The target is DRJ52_04090, a UPF0235 protein from a Thermoprotei archaeon. The binding site lies across several of its strands, with adjoining loops and a helix. The binder is a 126-residue nanobody, numbered sequentially rather than by an antibody scheme. All structures and binding outcomes here are computed, not measured.

Target: MANYLIEDRDGVFLKVMVKSRAKANRIVGVEGDYLVVEIAAPPTAGRANTELLKFLRKELGVSQIAIIRGMRSRDKILFLRDADPAKVREAIEKILGESS

Starting nanobody: QVQLQESGGGLVQAGGSLRLSCAASGNISNILGMGWYRQAPGKERELVASIYGYVIPDYADSVKGRFTISRDNAKNTVYLQMNSLKPEDTAVYYCAAALFRGLIVKVEFSPDNVYWGQGTQVTVSS

Predicted starting complex, target first:
Amino acid sequence: MANYLIEDRDGVFLKVMVKSRAKANRIVGVEGDYLVVEIAAPPTAGRANTELLKFLRKELGVSQIAIIRGMRSRDKILFLRDADPAKVREAIEKILGESS
Amino acid sequence: QVQLQESGGGLVQAGGSLRLSCAASGNISNILGMGWYRQAPGKERELVASIYGYVIPDYADSVKGRFTISRDNAKNTVYLQMNSLKPEDTAVYYCAAALFRGLIVKVEFSPDNVYWGQGTQVTVSS
């Protein structure tokens, strides 16, 4: 069973797989234990990372977001500070359900 | 500012164990992660273990399976349990804390962006 969301006392960790150079920013699915996110930015000079964080912060309604692992990898772990794990999971599931 | 106080270092025979502690005080609400660096004689300071939040640890290859990092939220304390110690583990061990700076953070532990403790000596005799 895929588990892209890990609960922490102070927030939520998300495991994401970034597909850069996409036509639009979107949460598109799950592959293995990773949430697949398309980002409309090239991977160079940290641009895809910046766009990913801005997009997910807004899309998931979270206050603070950080990349904690995978700065130079498509496979990343993010930390969403003070995020409610139930609300984050529900938001993601709604996005994925509405896309189908 | 954040103040970091290490304890638990000392002299131990090879194969032995030690547990390091690091208590954080001051403006600790913005701590993103905590970790341990070490500096052996004649070497540069290297990251040994880090923990983000309370549940995501990471380890240097040289200590995987022997060292465990953990964090006690009630005491704002991070621990490094060091088992199966080797003479090559001899070093000064420094606690480090990385903070959130702003709403969107691209962070890796590095010497330039962490608060440091004063260090505690670990000596492993053969």

Each variant is built on, and compared with, the best design so far, called the template. Substitutions are always in the binder.

Binder Y54, in CDR2, lies against target D8, R9 and D10, hydrogen-bonding to R9 and, through backbone, to D8. Is Y54G predicted to damage binding?

Result: It is; binding suffers. Glycine only grazes target D8, and both bonds disappear. Its flexibility may loosen the loop.

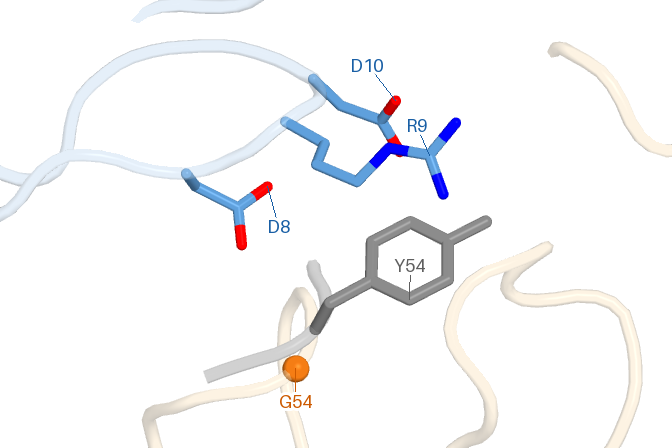
Y54G beside target D8, R9 and D10, with the old side chain gray, the new orange and target residues blue. Each close-up shows one of several predicted models, with close polar atoms joined by dashes; the discussion ignores those that don't recur across predictions.

In CDR3, F100 covers target Q64, A66, F79 and R81, while I104 rests on target L53, K54 and R57. Is the predicted binding worse after F100W/I104T?

Result: No, it is about the same. Tryptophan adds target I65, but threonine makes no lasting contact, and backbone bonds to target Q64 and R81 vanish. Gains and losses may cancel.

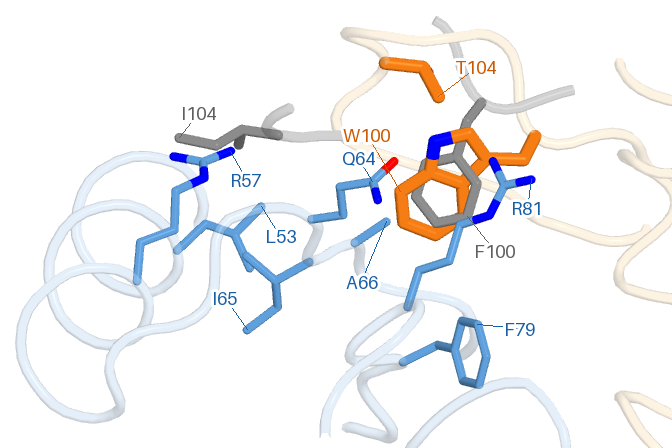
F100W/I104T with target L53, R57, Q64, A66, F79 and R81.

F100Y adds a hydroxyl to the ring over that same patch. Is it predicted to strengthen or weaken binding?

Result: Neither. Tyrosine touches only target F79 and R81, but a new salt bridge from binder E108 to target R72 may compensate.

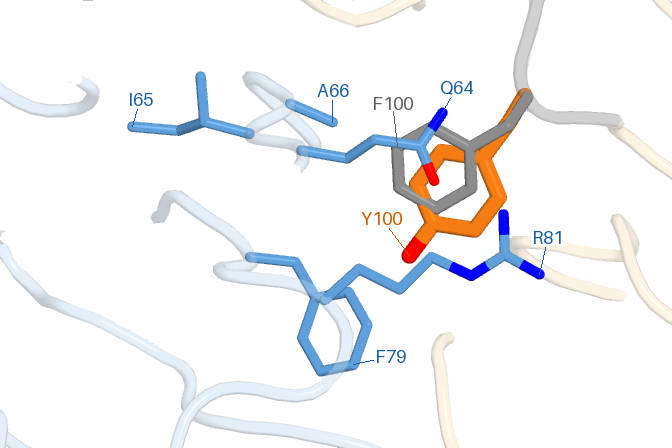
F100Y with target Q64, A66, F79 and R81.

If Y54E replaced the ring lying along target D8 to D10, would the modelled complex be more or less stable?

Result: About equally stable. Glutamate loses the packing but, unlike glycine, keeps the backbone bond to target D8. That bond may matter more than the ring.

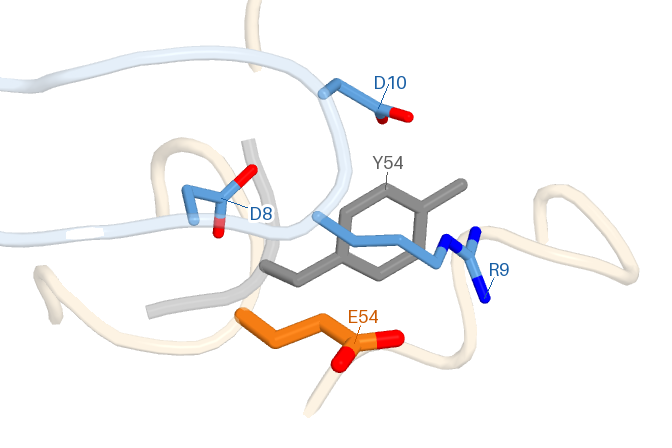
Y54E with target D8, R9 and D10.

Binder N30 and D58 graze target R81 and R69 respectively. Y52 contacts target F13 and I68, and K106 bonds to target T50 and touches M71. What verdict would you give N30S/Y52V/D58N/K106V?

Result: Neutral; predicted binding is flat. V52 keeps both partners and adds target F79, N58 settles on target R69, and V106 touches target N49 and M71. Nonpolar contact may make up for lysine's lost bond.

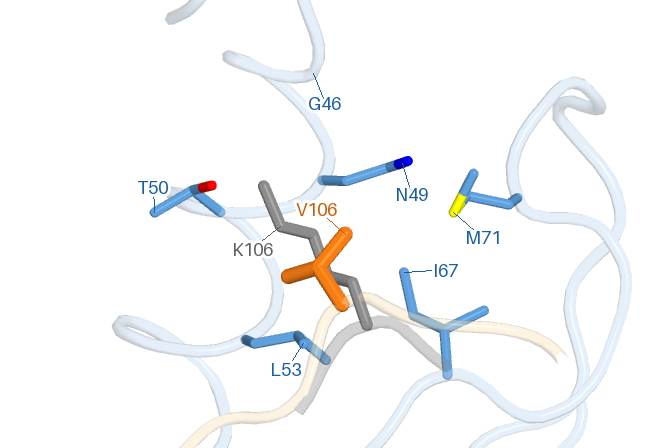
K106V with target N49, T50 and M71.

N30R/Y52K puts positive charges near target R81 and at the contact with target F13 and I68. Does it improve complementarity?

Result: No, predicted binding worsens sharply, and no reliable docked arrangement emerges. Charge repulsion or a lysine on nonpolar surface could be responsible, but the two are not separated.

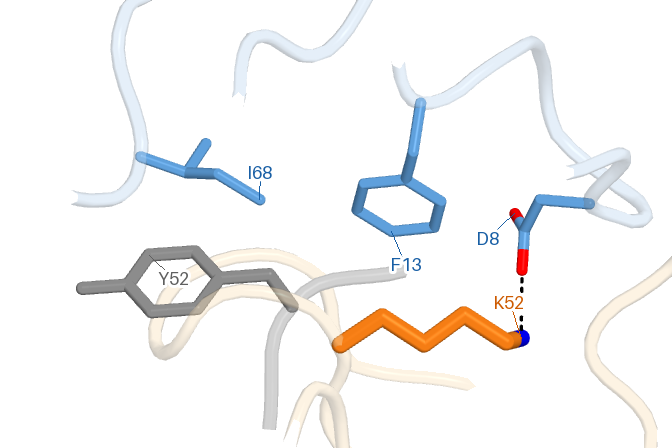
Y52K with target D8, F13 and I68.

In CDR3, A98 makes no lasting contact, L103 touches target R57, and I104 leans on the target helix. L103 and V107 pair backbone to backbone with target I65 and I67 respectively. Assess whether A98L/L103P/I104T/V107A damages binding.

Result: It doesn't; predicted binding improves, and this becomes the template. The pairing survives and L98 stays off the target. P103 still touches target R57, T104 meets target L53 and I65, and A107 gains target I68. Proline may stiffen the loop, though no single substitution can take the credit.

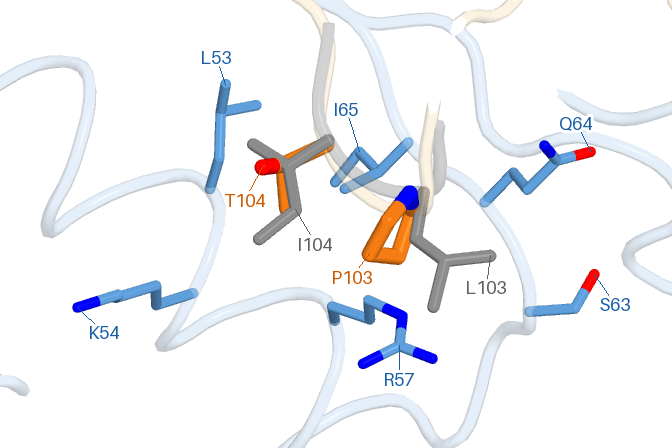
I104T and L103P with target L53, K54, R57 and I65.

Binder G53 grazes target D8 and F13, and F100 covers the patch around target F79. P57 and G102 make backbone bonds to target R69 and Q64 respectively. Is G53H/P57T/F100T/G102M a worse binder than the template?

Result: Yes, it is predicted to bind far worse. H53 reaches target D8, D10 and F79, and T57 keeps its bond. T100 nearly leaves the surface, while M102 takes over its patch and loses the backbone bond. Methionine may be a poor stand-in for the ring, or filling the glycine positions may strain the loops.

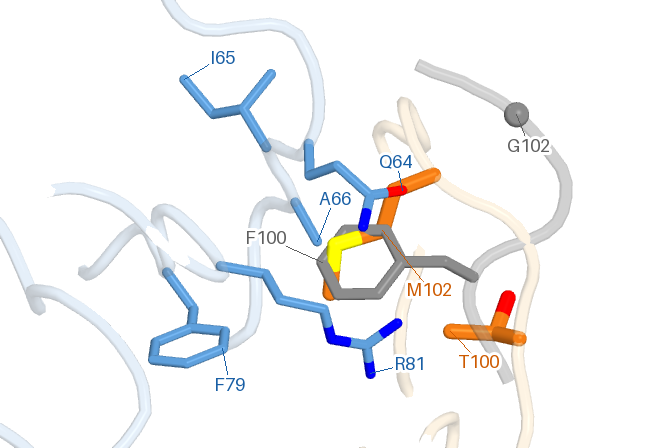
G102M and F100T with target Q64, I65, A66, F79 and R81.

In this template, Y54 still covers target D8 to D10 and holds its backbone bond. Is Y54G predicted to strengthen or weaken binding here?

Result: To weaken it. Glycine again loses the bond and scarcely reaches target D8, suggesting that the altered CDR3 cannot replace this anchor.

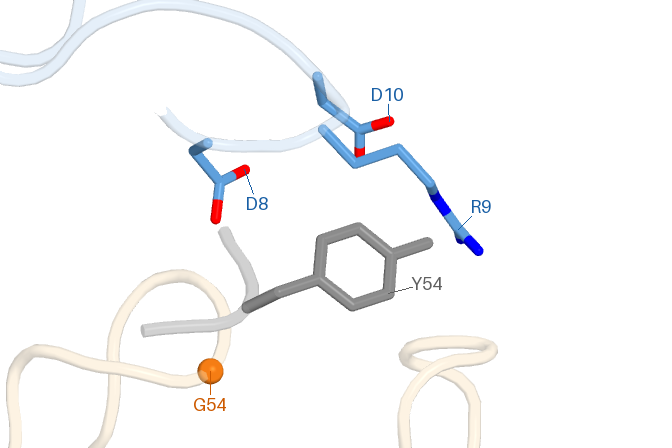
Y54G with target D8, R9 and D10.

Binder V105 pairs with the backbone of target I65 and I67 and touches A66. K106 bonds to target G46 and T50 and touches N49 and M71. With V105L/K106I, would the modelled complex be more or less stable?

Result: More stable, so both are carried forward. L105 preserves the pairing, and I106 trades polar bonds for contact with target I67 and M71. Nonpolar packing plausibly suits these partners, although leucine may also contribute.

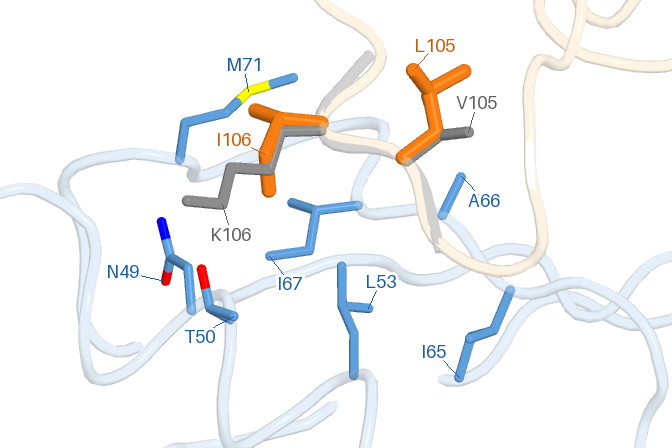
K106I and V105L with target T50, I65, A66, I67 and M71.

Binder V55 sits against target D8 and F13. What verdict would you give V55T?

Result: Neutral; predicted binding holds level. Threonine keeps target F13 and hydrogen-bonds to D8, perhaps only repaying the cost of taking its hydroxyl out of water.

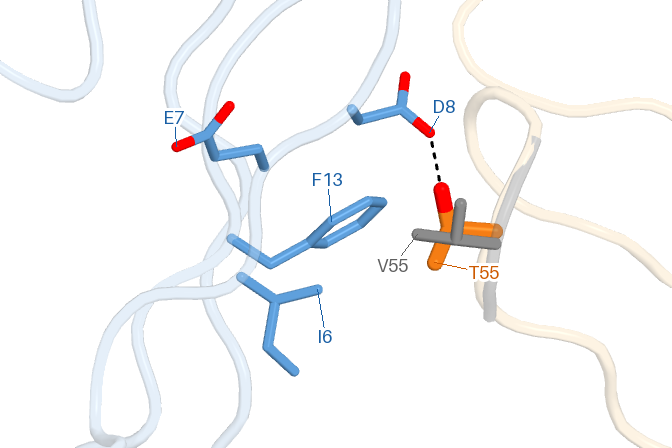
V55T with target D8 and F13.

Binder F100 now spans target Q64, I65, A66, F79 and R81. Does F100W alone improve complementarity?

Result: Yes, predicted binding improves, giving a new template. Tryptophan touches the same residues, and its broader ring probably covers them more fully. F100W/I104T was neutral earlier, so the benefit may depend on the surrounding CDR3.

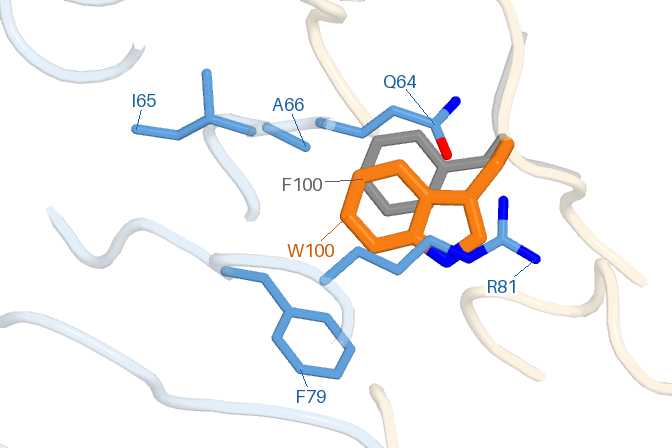
F100W with target Q64, I65, A66, F79 and R81.

Binder Y52 and V55 share target F13, with V55 also on D8. P57 bonds to target R69, and P103 pairs with target I65. Assess whether Y52H/V55E/P57T/P103T damages binding.

Result: It doesn't; predicted binding is steady. H52 and T103 retain their contacts, T57 loses its bond, and E55 brings like charge close to target D8. New salt bridges, binder D58 to target R69 and binder R71 to target D10, may offset the losses.

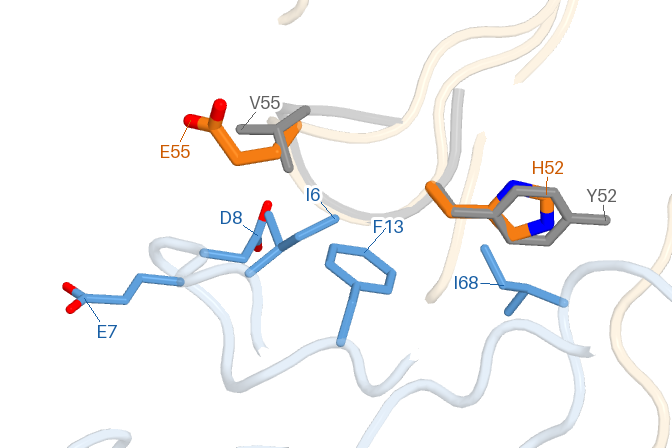
V55E and Y52H with target D8, F13 and I68.

Binder Y52 and I56 both rest on target F13 and I68. Is Y52W/I56E a worse binder than the template?

Result: Yes, it is predicted to bind worse. W52 keeps only target I68, and E56 leaves both partners, making a backbone bond to target R69. Binder Y54 shifts and loses its bond to target D8. Added bulk or charge may disturb how CDR2 sits.

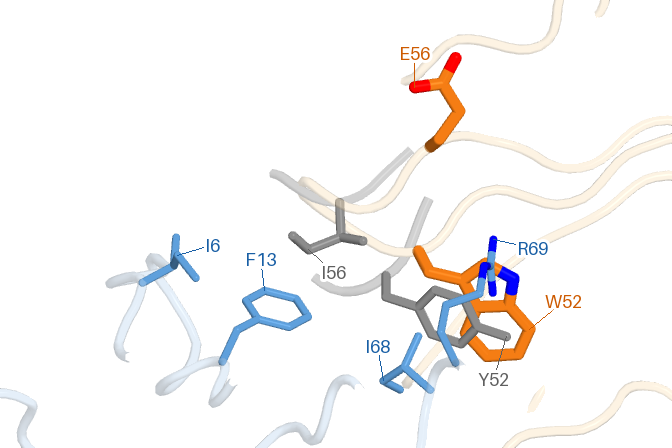
Y52W/I56E with target F13, I68 and R69.

Binder G53 skims target D8, F13 and F79, and T104 touches target L53. Is G53T/T104S predicted to strengthen or weaken binding?

Result: To weaken it. S104 keeps its partner, and T53 bonds to target D8 and packs against F13 and F79. However, binder Y54 and V55 lose contacts with the target's D8 loop, so the added side chain may displace its neighbours.

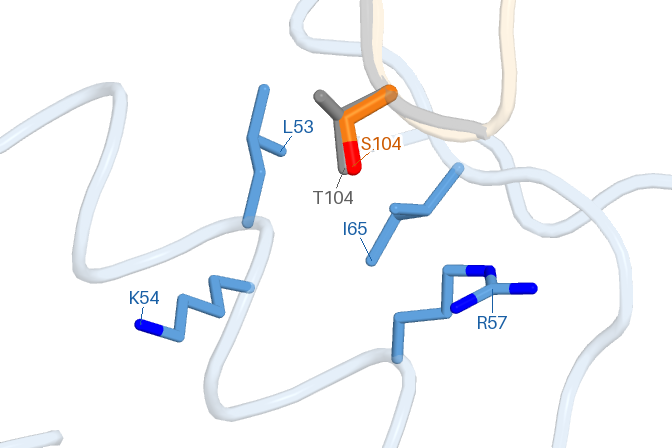
T104S with target L53, K54, R57 and I65.

Binder G102 makes a backbone bond to target Q64. With G102P, would the modelled complex be more or less stable?

Result: Much less stable. Proline touches target Q64 without the bond, and contacts shift in CDR1 and CDR2 too. F100W/I104T lost that bond harmlessly, so the likelier problem is a backbone shape that glycine allows and proline cannot adopt.

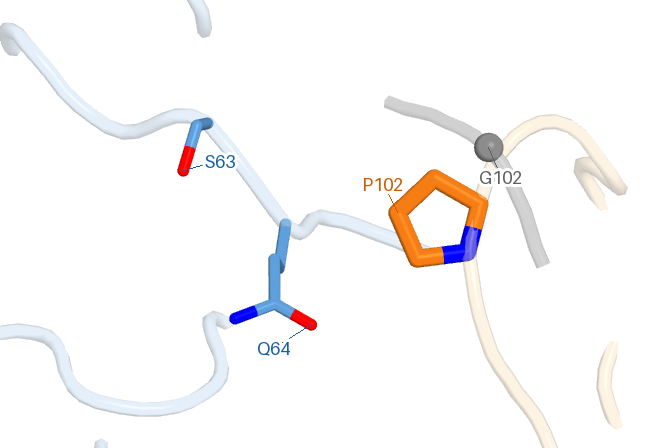
G102P with target S63 and Q64.

Y52H alone puts a smaller, more polar ring at the contact with target F13 and I68. What is your verdict?

Result: Neutral; predicted binding is flat. Histidine keeps both partners, so a smaller ring apparently suffices.

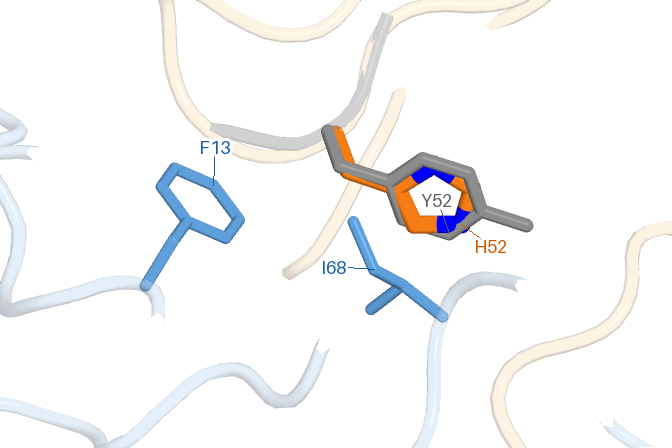
Y52H with target F13 and I68.

Y52F removes just the hydroxyl from the tyrosine on target F13 and I68. Does it improve complementarity?

Result: No, predicted binding is essentially unchanged. The contacts persist, suggesting that the hydroxyl adds little.

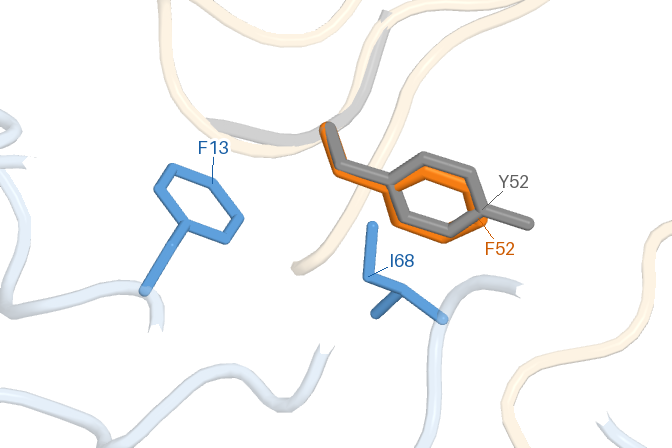
Y52F with target F13 and I68.

Binder L32, in CDR1, touches target F79. Assess whether L32F damages binding.

Result: It does; predicted binding falls steeply. Phenylalanine keeps target F79 and adds A66, while binder N73 loses a bond to target R9 that Y52H shed without cost. The contacts do not explain the drop, though crowding is possible.

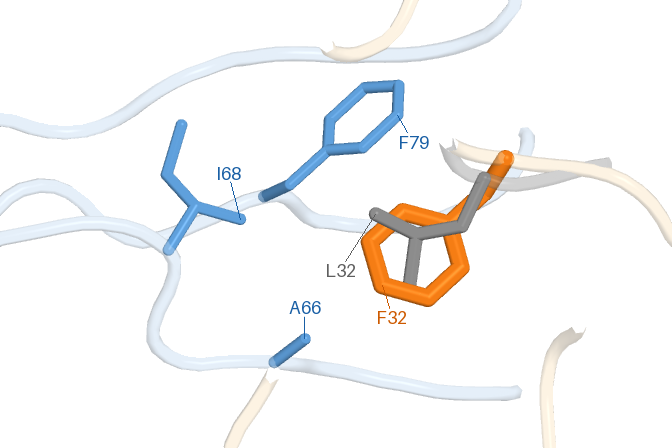
L32F with target A66, I68 and F79.

The best design carries A98L/F100W/L103P/I104T/V105L/K106I/V107A, all in CDR3. It is predicted to bind far better than the starting nanobody, with a confidently modelled interface.

Final nanobody: QVQLQESGGGLVQAGGSLRLSCAASGNISNILGMGWYRQAPGKERELVASIYGYVIPDYADSVKGRFTISRDNAKNTVYLQMNSLKPEDTAVYYCAALLWRGPTLIAEFSPDNVYWGQGTQVTVSS

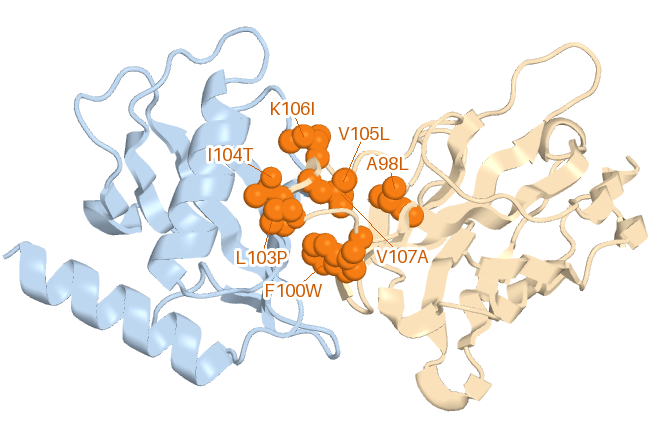
The final complex, with the target pale blue, the binder pale orange and side chains that differ from the start as orange spheres.

The predictions favor a CDR3 whose positions 103, 105 and 107 pair backbone to backbone with target I65 and I67. They favor tryptophan at binder 100, covering target Q64 to A66, F79 and R81, and glycine at 102. Proline at 103, threonine at 104 and alanine at 107 are supported only as a group with leucine at 98. Likewise, leucine at 105 and isoleucine at 106 are supported as a pair, the latter packing against target I67 and M71.

In CDR2, they favor covering target F13 and I68 with tyrosine, phenylalanine or histidine at binder 52 and isoleucine at 56. Binder 54 should keep its backbone bond to target D8, as tyrosine and glutamate do. In CDR1, leucine at 32 suits target F79.

The substitutions to avoid are Y54G, G102P and L32F. Side chains at binder 53, lysine or tryptophan at 52, arginine at 30, glutamate at 56 and F100T/G102M are also suspect, though they appear only alongside other changes.